Designing a minibinder against a bacterial plasmid stabilization protein

Target sequence: MKLKIDKSFHKDIQKIRNASLNKRLVSLIERLKKINSLSELNSVKKLEGTTNSFRIKSGEYRIGLLLENDEIILVRCLPRKDIYKYFP

Starting binder: SLLSDAFDKAKSIYESIKKSDDRDYKLHMVIKEVEKKADMRSDSAKIAVAMIAIVAGNEDYAKELGRKYSGSEKAGEKVFKAAKKLAKKII

Computed backbone of the complex, before any changes:
Amino acid sequence: MKLKIDKSFHKDIQKIRNASLNKRLVSLIERLKKINSLSELNSVKKLEGTTNSFRIKSGEYRIGLLLENDEIILVRCLPRKDIYKYFP
Amino acid sequence: SLLSDAFDKAKSIYESIKKSDDRDYKLHMVIKEVEKKADMRSDSAKIAVAMIAIVAGNEDYAKELGRKYSGSEKAGEKVFKAAKKLAKKII
């Protein structure tokens, strides 16, 4: 799928002090480029009450994304306890 | 009242949805709803959002909300203590 990375996602990942998460993020981005639908990912869920907001689980982190015209926009990457303070 | 409505919503979500990302998400959406609709200078609104954050298992966020809307650490602690007393009736 086509993939865009929002400025807020870049800011979030710059603050990360977790090498394991960084490796998982690289792998996730490569996987997202290769899939045809988000349903191919076991860790993804649509956020109820939204048109096109989803989250992906990665250990203690959550990745918030938008799906627009079959394009994935990565918006946030935050700890589980913090993601819903700011996303969707 | 604002606070009693927020308490009932948080209780309903906590009791009807087992511990999960879905429950955390829904509880945080109630916080955002209060922040959007209420005058956040009111004690009821401050206590409501802090209480819901505690029910969501996020005491650090509850303390942050109390401080944010009260403007001082001391006033924020009073909000947090009141919120925790209410949250204990749910969790």

All structures and binding changes described here are computed predictions, unconfirmed by measurement.

Is D21N likely to strengthen binding? No, it is predicted to be far weaker than the starting design. The binder's D21, in helix 2, forms salt bridges with the target's R55 and R62, rests against K57 and hydrogen-bonds to Y84. Asparagine has a similar shape but no charge, and the variant cannot be placed reliably on the target. This basic patch probably needs an acidic partner.

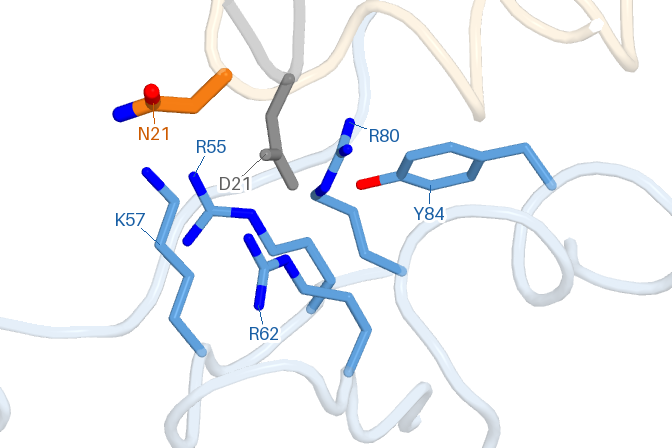
D21N overlaid on the earlier pose near the target's R55, K57, R62, R80 and Y84, with the old side chain gray, the new one orange and target residues blue. These views use one predicted model apiece and draw its polar contacts as dashes; the text follows the consensus of the predictions, so the two can differ.

Where does Y61V stand relative to the starting design? Far behind in predicted binding. In binder helix 4, Y61 lies against the target's K85. Valine still touches that lysine, and the binder's N58 gains a hydrogen bond to the target's D82. The contacts alone do not explain the drop, though a broad ring may cover the lysine's hydrocarbon stem better.

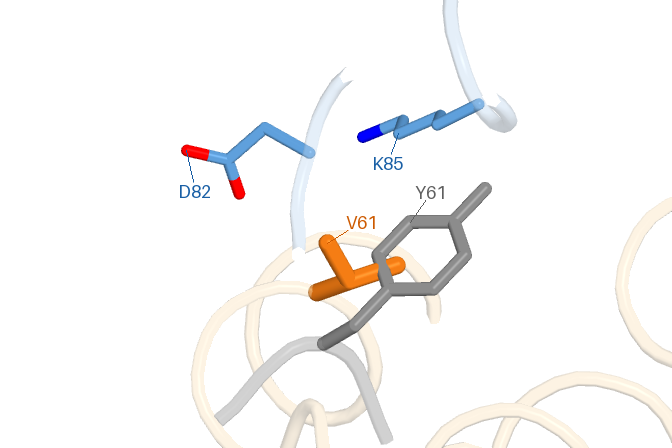
Y61V with the target's D82 and K85.

Is H28W/K32F harmful or helpful to the complex? It is predicted to be very harmful. In binder helix 2, H28 sits against the target's Y84 and K85, while K32 only grazes the target's C-terminal end. With both substitutions, no dependable binding pose emerges. The bulky rings may crowd this surface, but neither can be blamed individually.

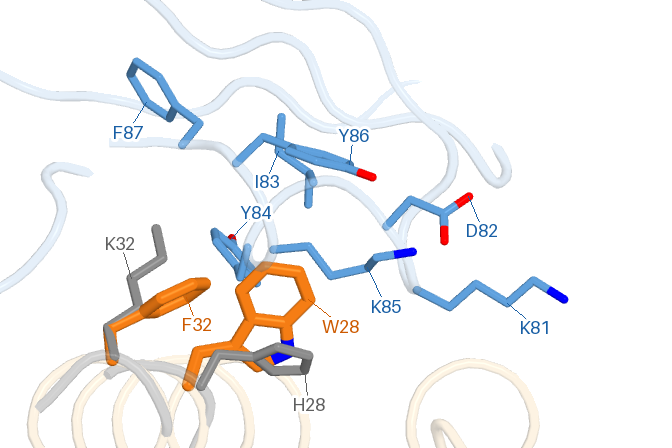
H28W/K32F overlaid on the earlier pose, beside target residues K81 through F87.

Which is expected to bind more strongly, D24N/E64D or the starting design? The starting design, by a wide margin. The binder's D24 in helix 2 forms a salt bridge with the target's R80, and E64 in helix 4 forms one with K85. The variant has no convincing pose. Neutralizing the first acid and shortening the second could each disrupt a charge pair.

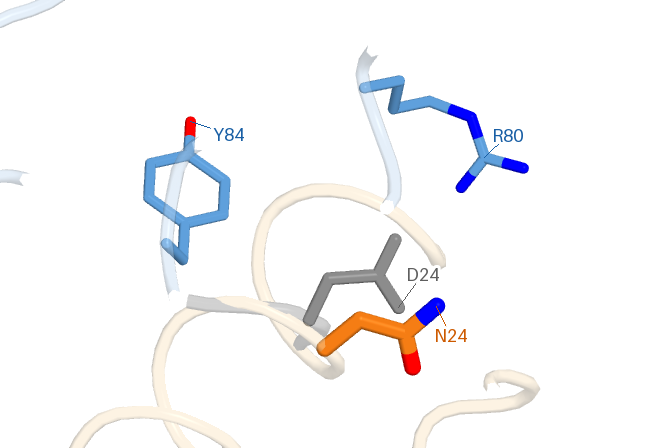
D24N overlaid on the earlier pose, with the target's R80 and Y84.

Is I17T/K32R likely to strengthen binding? Yes, the prediction improves, and this becomes the best design so far. Binder position 17, in a loop, makes no lasting target contact with either side chain. At 32, arginine turns a glancing contact into hydrogen bonds with the backbone of the target's F87 and P88. Its guanidinium group is a versatile donor and the likelier source of the gain, though the substitutions are not tested apart. The binder's D22 also comes near the target's like-charged E48.

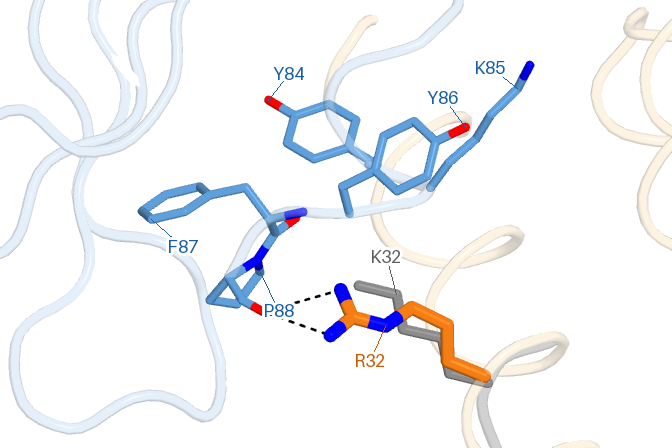
K32R beside target residues Y84 through P88.

Where does D21Q/Y25I stand against the best design so far? Far behind, according to the prediction. Besides removing the binder's charge at 21, it replaces Y25 in helix 2, which nestles against the target's L47, E48 and Y84 and hydrogen-bonds to the E48 backbone. Isoleucine offers neither a ring nor a hydroxyl. No reliable pose is found, and the lost charge alone might account for that.

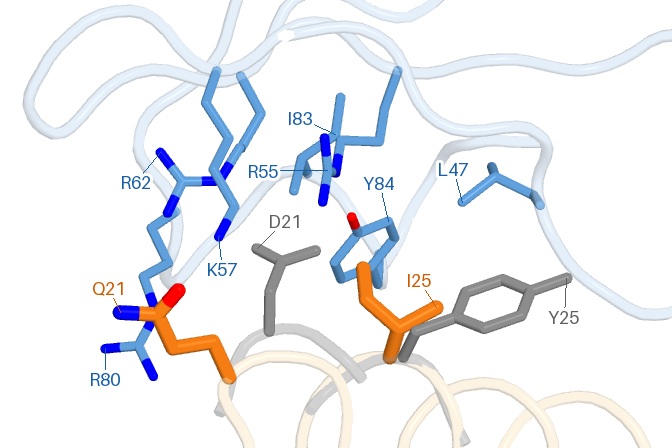
D21Q/Y25I overlaid on the earlier pose, with the target's L47, R55, K57, R62, R80, I83 and Y84.

Does H28M help or harm the complex? It is predicted to harm it. Methionine lies against the target's Y84 and K85, as histidine does. Elsewhere, however, the binder's loop residue N58 loses its hydrogen bond to the target's K81 backbone, and E64 loses its salt bridge with K85. The flexible side chain may let neighboring parts of this design settle differently.

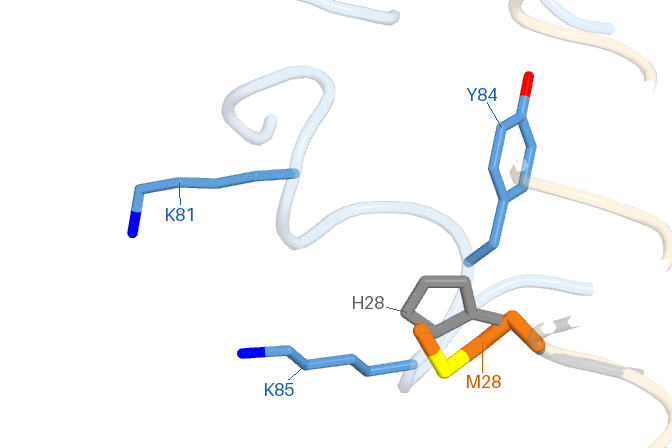
H28M with the target's K81, Y84 and K85.

Which should bind more strongly, K19D or the best design so far? The variant appears stronger in the prediction and is carried forward. The lysine, in the binder loop before helix 2, only brushes the target's R80, another positive residue. Aspartate instead forms a salt bridge with the target's K57. The binder's S20 gains a hydrogen bond to R80, and its D22 no longer sits close to E48. Reversing the charge plausibly suits this basic surface.

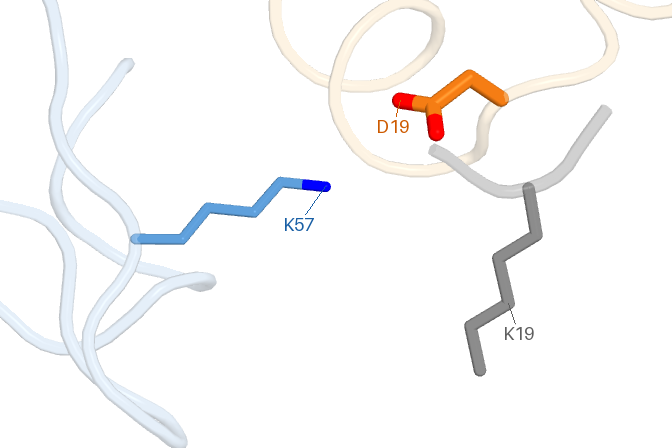
K19D with the target's K57, the old binder overlaid on the new pose.

Is D19V/Y61Q likely to strengthen binding? No, it probably weakens it greatly. Valine at binder position 19 gives up the salt bridge with the target's K57, while glutamine at 61 still touches K85. The binder also loses the K26 salt bridge to the target's E48 and the contacts that Y25 and M29 have by now made with P88. Either substitution could contribute, since both positions matter when changed alone.

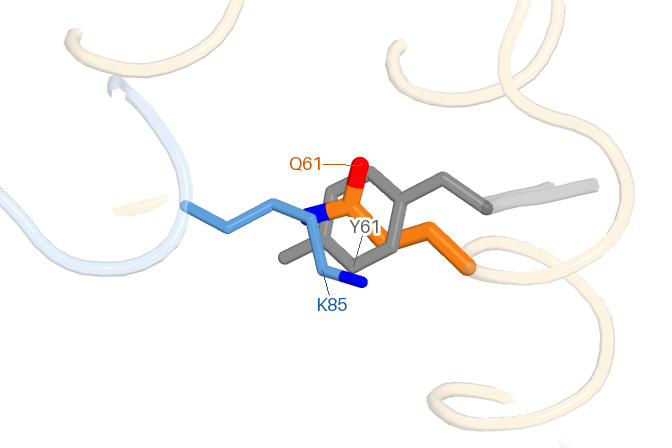
Y61Q with the target's K85.

Where does H28M/E33D stand relative to the best design so far? About level in predicted binding, so it is not adopted. M28 keeps the contacts with the target's Y84 and K85, and neither acid at 33, in binder helix 2, engages the target steadily. The binder's M29 gains contact with Y84, while R32 loses its hydrogen bond to the F87 backbone and E64 its bridge to K85. These shifts may roughly cancel.

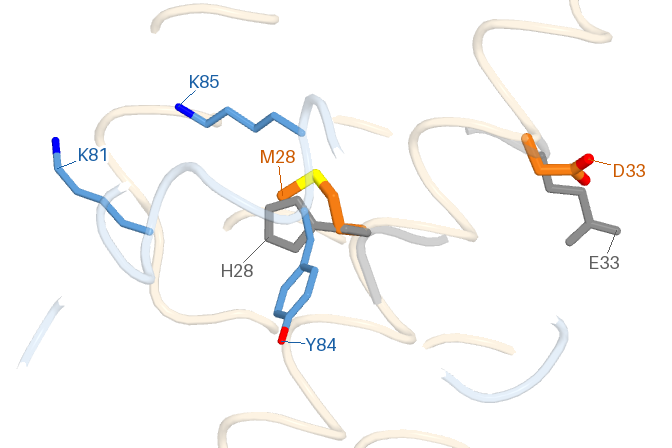
H28M/E33D with the target's K81, Y84 and K85.

Is M29L/Y61N harmful or helpful? Very harmful, the prediction says. The binder's M29, in helix 2, rests on the target's P88, whereas the shorter, branched leucine merely skims E48. Asparagine at 61 still meets K85. The binder's Y25 and R32 also lose their hold on P88, and S20 its hydrogen bond to R80. Losing the ring at 61 might be enough, so leucine's share is uncertain.

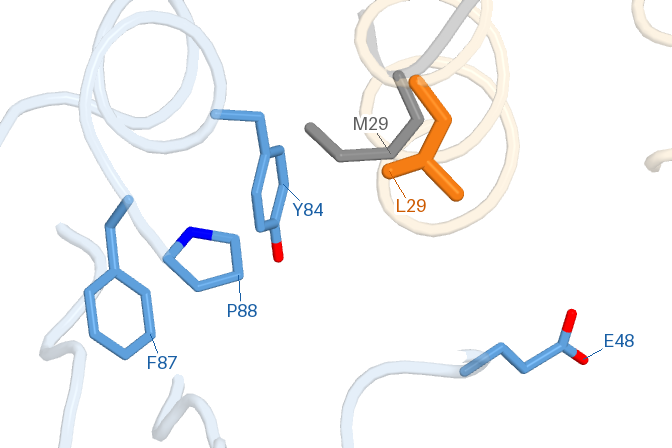
M29L with the target's E48, Y84, F87 and P88.

How does D21K rank against the best design so far? The existing design is predicted to bind far more strongly. Lysine puts a positive charge where the binder's aspartate pairs with the target's R55 and R62, and no trustworthy pose results. Repulsion is plausible, but neutral asparagine also fares badly, so the missing negative charge is the likely common cause.

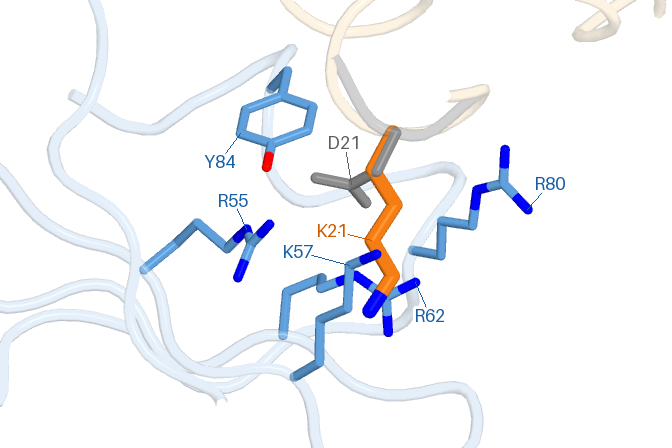
D21K overlaid on the earlier pose, with the target's R55, K57, R62, R80 and Y84.

Is D24A/Y25L likely to strengthen binding? No, it is expected to weaken it sharply. The binder's A24 still touches the target's Y84 but cannot pair with R80. L25 retains L47, Y84 and P88 but loses E48, including the backbone hydrogen bond. Binder D22 picks up a bond to that backbone, though close to E48's like charge, and the S20 bond to R80 disappears amid other shifts. Nonpolar contact alone seems a poor replacement for these polar interactions.

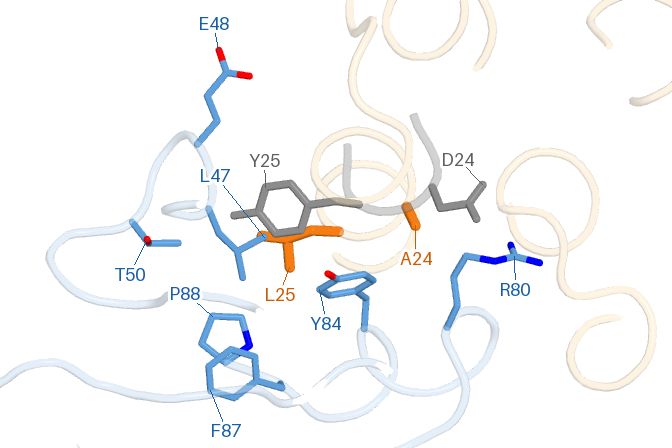
D24A/Y25L with the target's L47, E48, T50, R80, Y84, F87 and P88.

Where does K26R stand against the best design so far? Level with it in the prediction, and lysine stays. Either side chain, from binder helix 2, forms a salt bridge with the target's E48, suggesting that the two are interchangeable here. The binder's M29 loses contact with P88 at no evident cost.

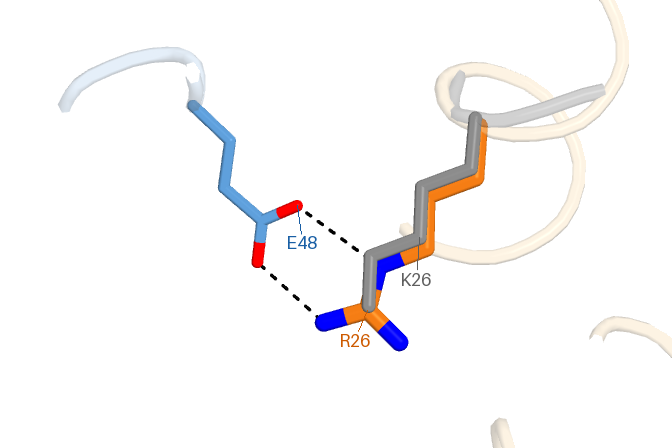
K26R with the target's E48.

Is Y25E/E64D helpful or harmful to the complex? It is predicted to do great harm. Glutamate replaces the binder's ring among the target's L47, Y84 and P88 and brings a negative charge near E48, while the shorter acid at 64 may fall short of K85. The variant has no credible pose. The mismatch at 25 looks the likelier cause, since H28M/E33D loses the E64 salt bridge and stays level.

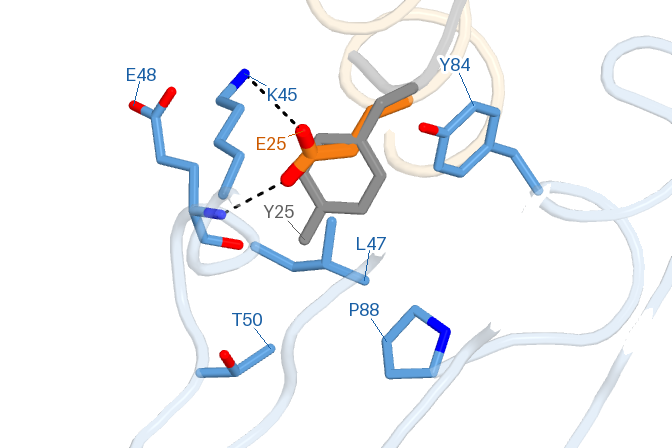
Y25E with the target's K45, L47, E48, T50, Y84 and P88.

Which is expected to bind more tightly, R32M/Y61V or the best design so far? The existing design, by far. The binder's R32 hydrogen-bonds to the target backbone at Y84, F87 and P88, which a methionine side chain cannot reproduce, and valine removes the ring beside K85. The pose becomes uncertain. Because Y61V is damaging by itself, the cost of losing arginine cannot be separated out.

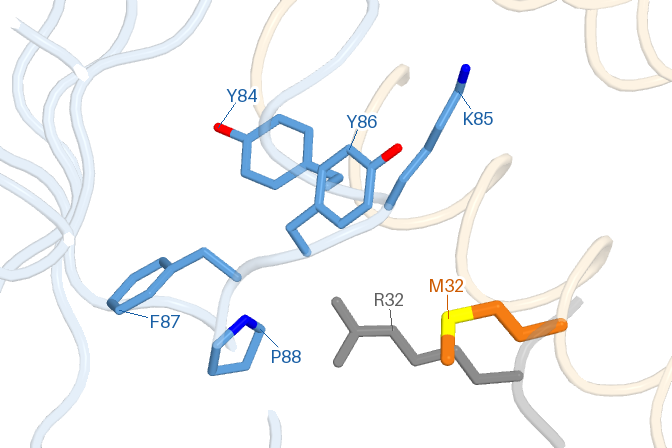
R32M beside target residues Y84 through P88.

Is D19M/N58T likely to strengthen binding? No, it is predicted to be much weaker. The binder's M19 has no steady partner, ending the salt bridge with the target's K57. T58 only grazes K81, where asparagine's longer amide side chain accompanies a hydrogen bond to the backbone. The contacts of binder M29 with P88 and E64 with K85 also go. Both loops probably benefit from their original polar interactions.

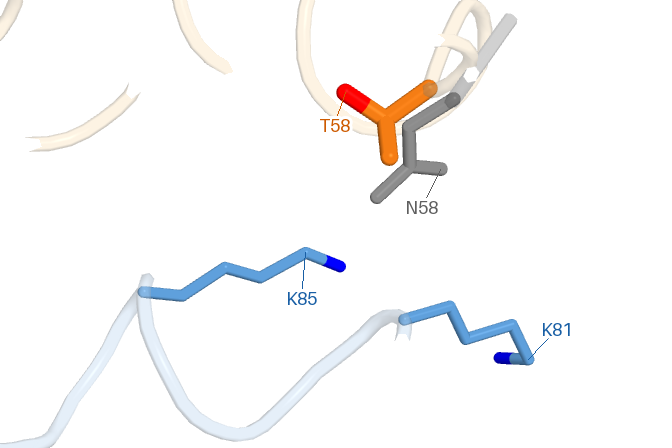
N58T with the target's K81 and K85.

Where does H28M/I31L stand relative to the best design so far? Ahead in predicted binding, and both substitutions are kept. M28 again lies against the target's Y84 and K85, while position 31 in binder helix 2 has no steady target contact before or after. The binder's R32 now also leans on K85, and E64 loses its salt bridge. The contacts do not fully explain the gain. Leucine may adjust the helix's internal packing, but it is never tested alone, and M28 accompanies worse, level and better outcomes in different settings.

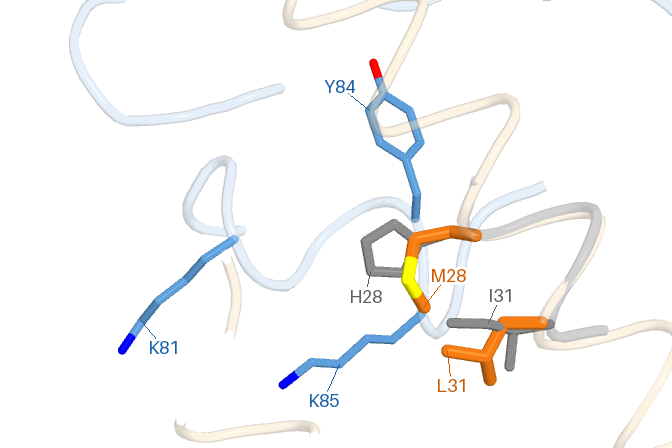
H28M/I31L with the target's K81, Y84 and K85.

That round gives the best design overall, which carries I17T/K19D/H28M/I31L/K32R. It is predicted to bind far better than the starting design, with a confidently modelled interface.

Final binder: SLLSDAFDKAKSIYESTKDSDDRDYKLMMVLREVEKKADMRSDSAKIAVAMIAIVAGNEDYAKELGRKYSGSEKAGEKVFKAAKKLAKKII

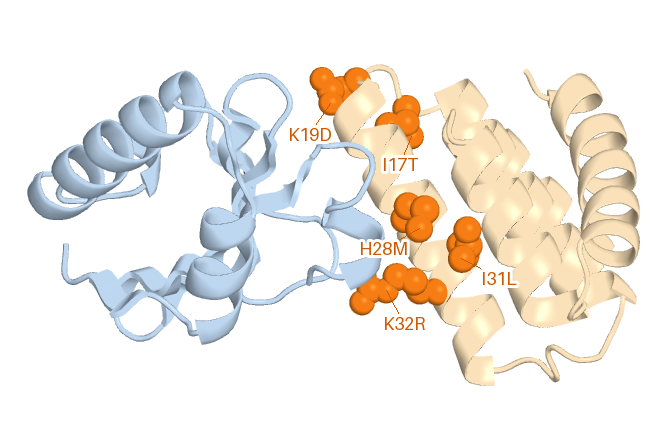
The final complex, with the target pale blue, the binder pale orange and side chains that differ from the start shown as orange spheres.

The predictions favor a binder that meets this target's basic surface with acids at the start of helix 2 and in the preceding loop. The clearest cases are binder D21, facing the target's R55 and R62, and D19, facing K57. Binder D22 and D24 extend the pattern to K45 and R80. Opposite the target's acidic E48, binder position 26 accepts lysine or arginine.

Toward the target's C-terminal end, the predictions favor close packing and backbone hydrogen bonds: binder Y25 against L47, E48, Y84 and P88, Y61 against K85, R32 reaching the backbone of Y84 and P88, and N58 reaching that of K81. Methionine at binder position 28 is favored only in the design that also has L31, and the E64 salt bridge appears dispensable. They argue against neutral or positive residues at binder positions 19 and 21, smaller replacements for either tyrosine, and bulky aromatics at 28 and 32 together, although much of this evidence comes from paired substitutions.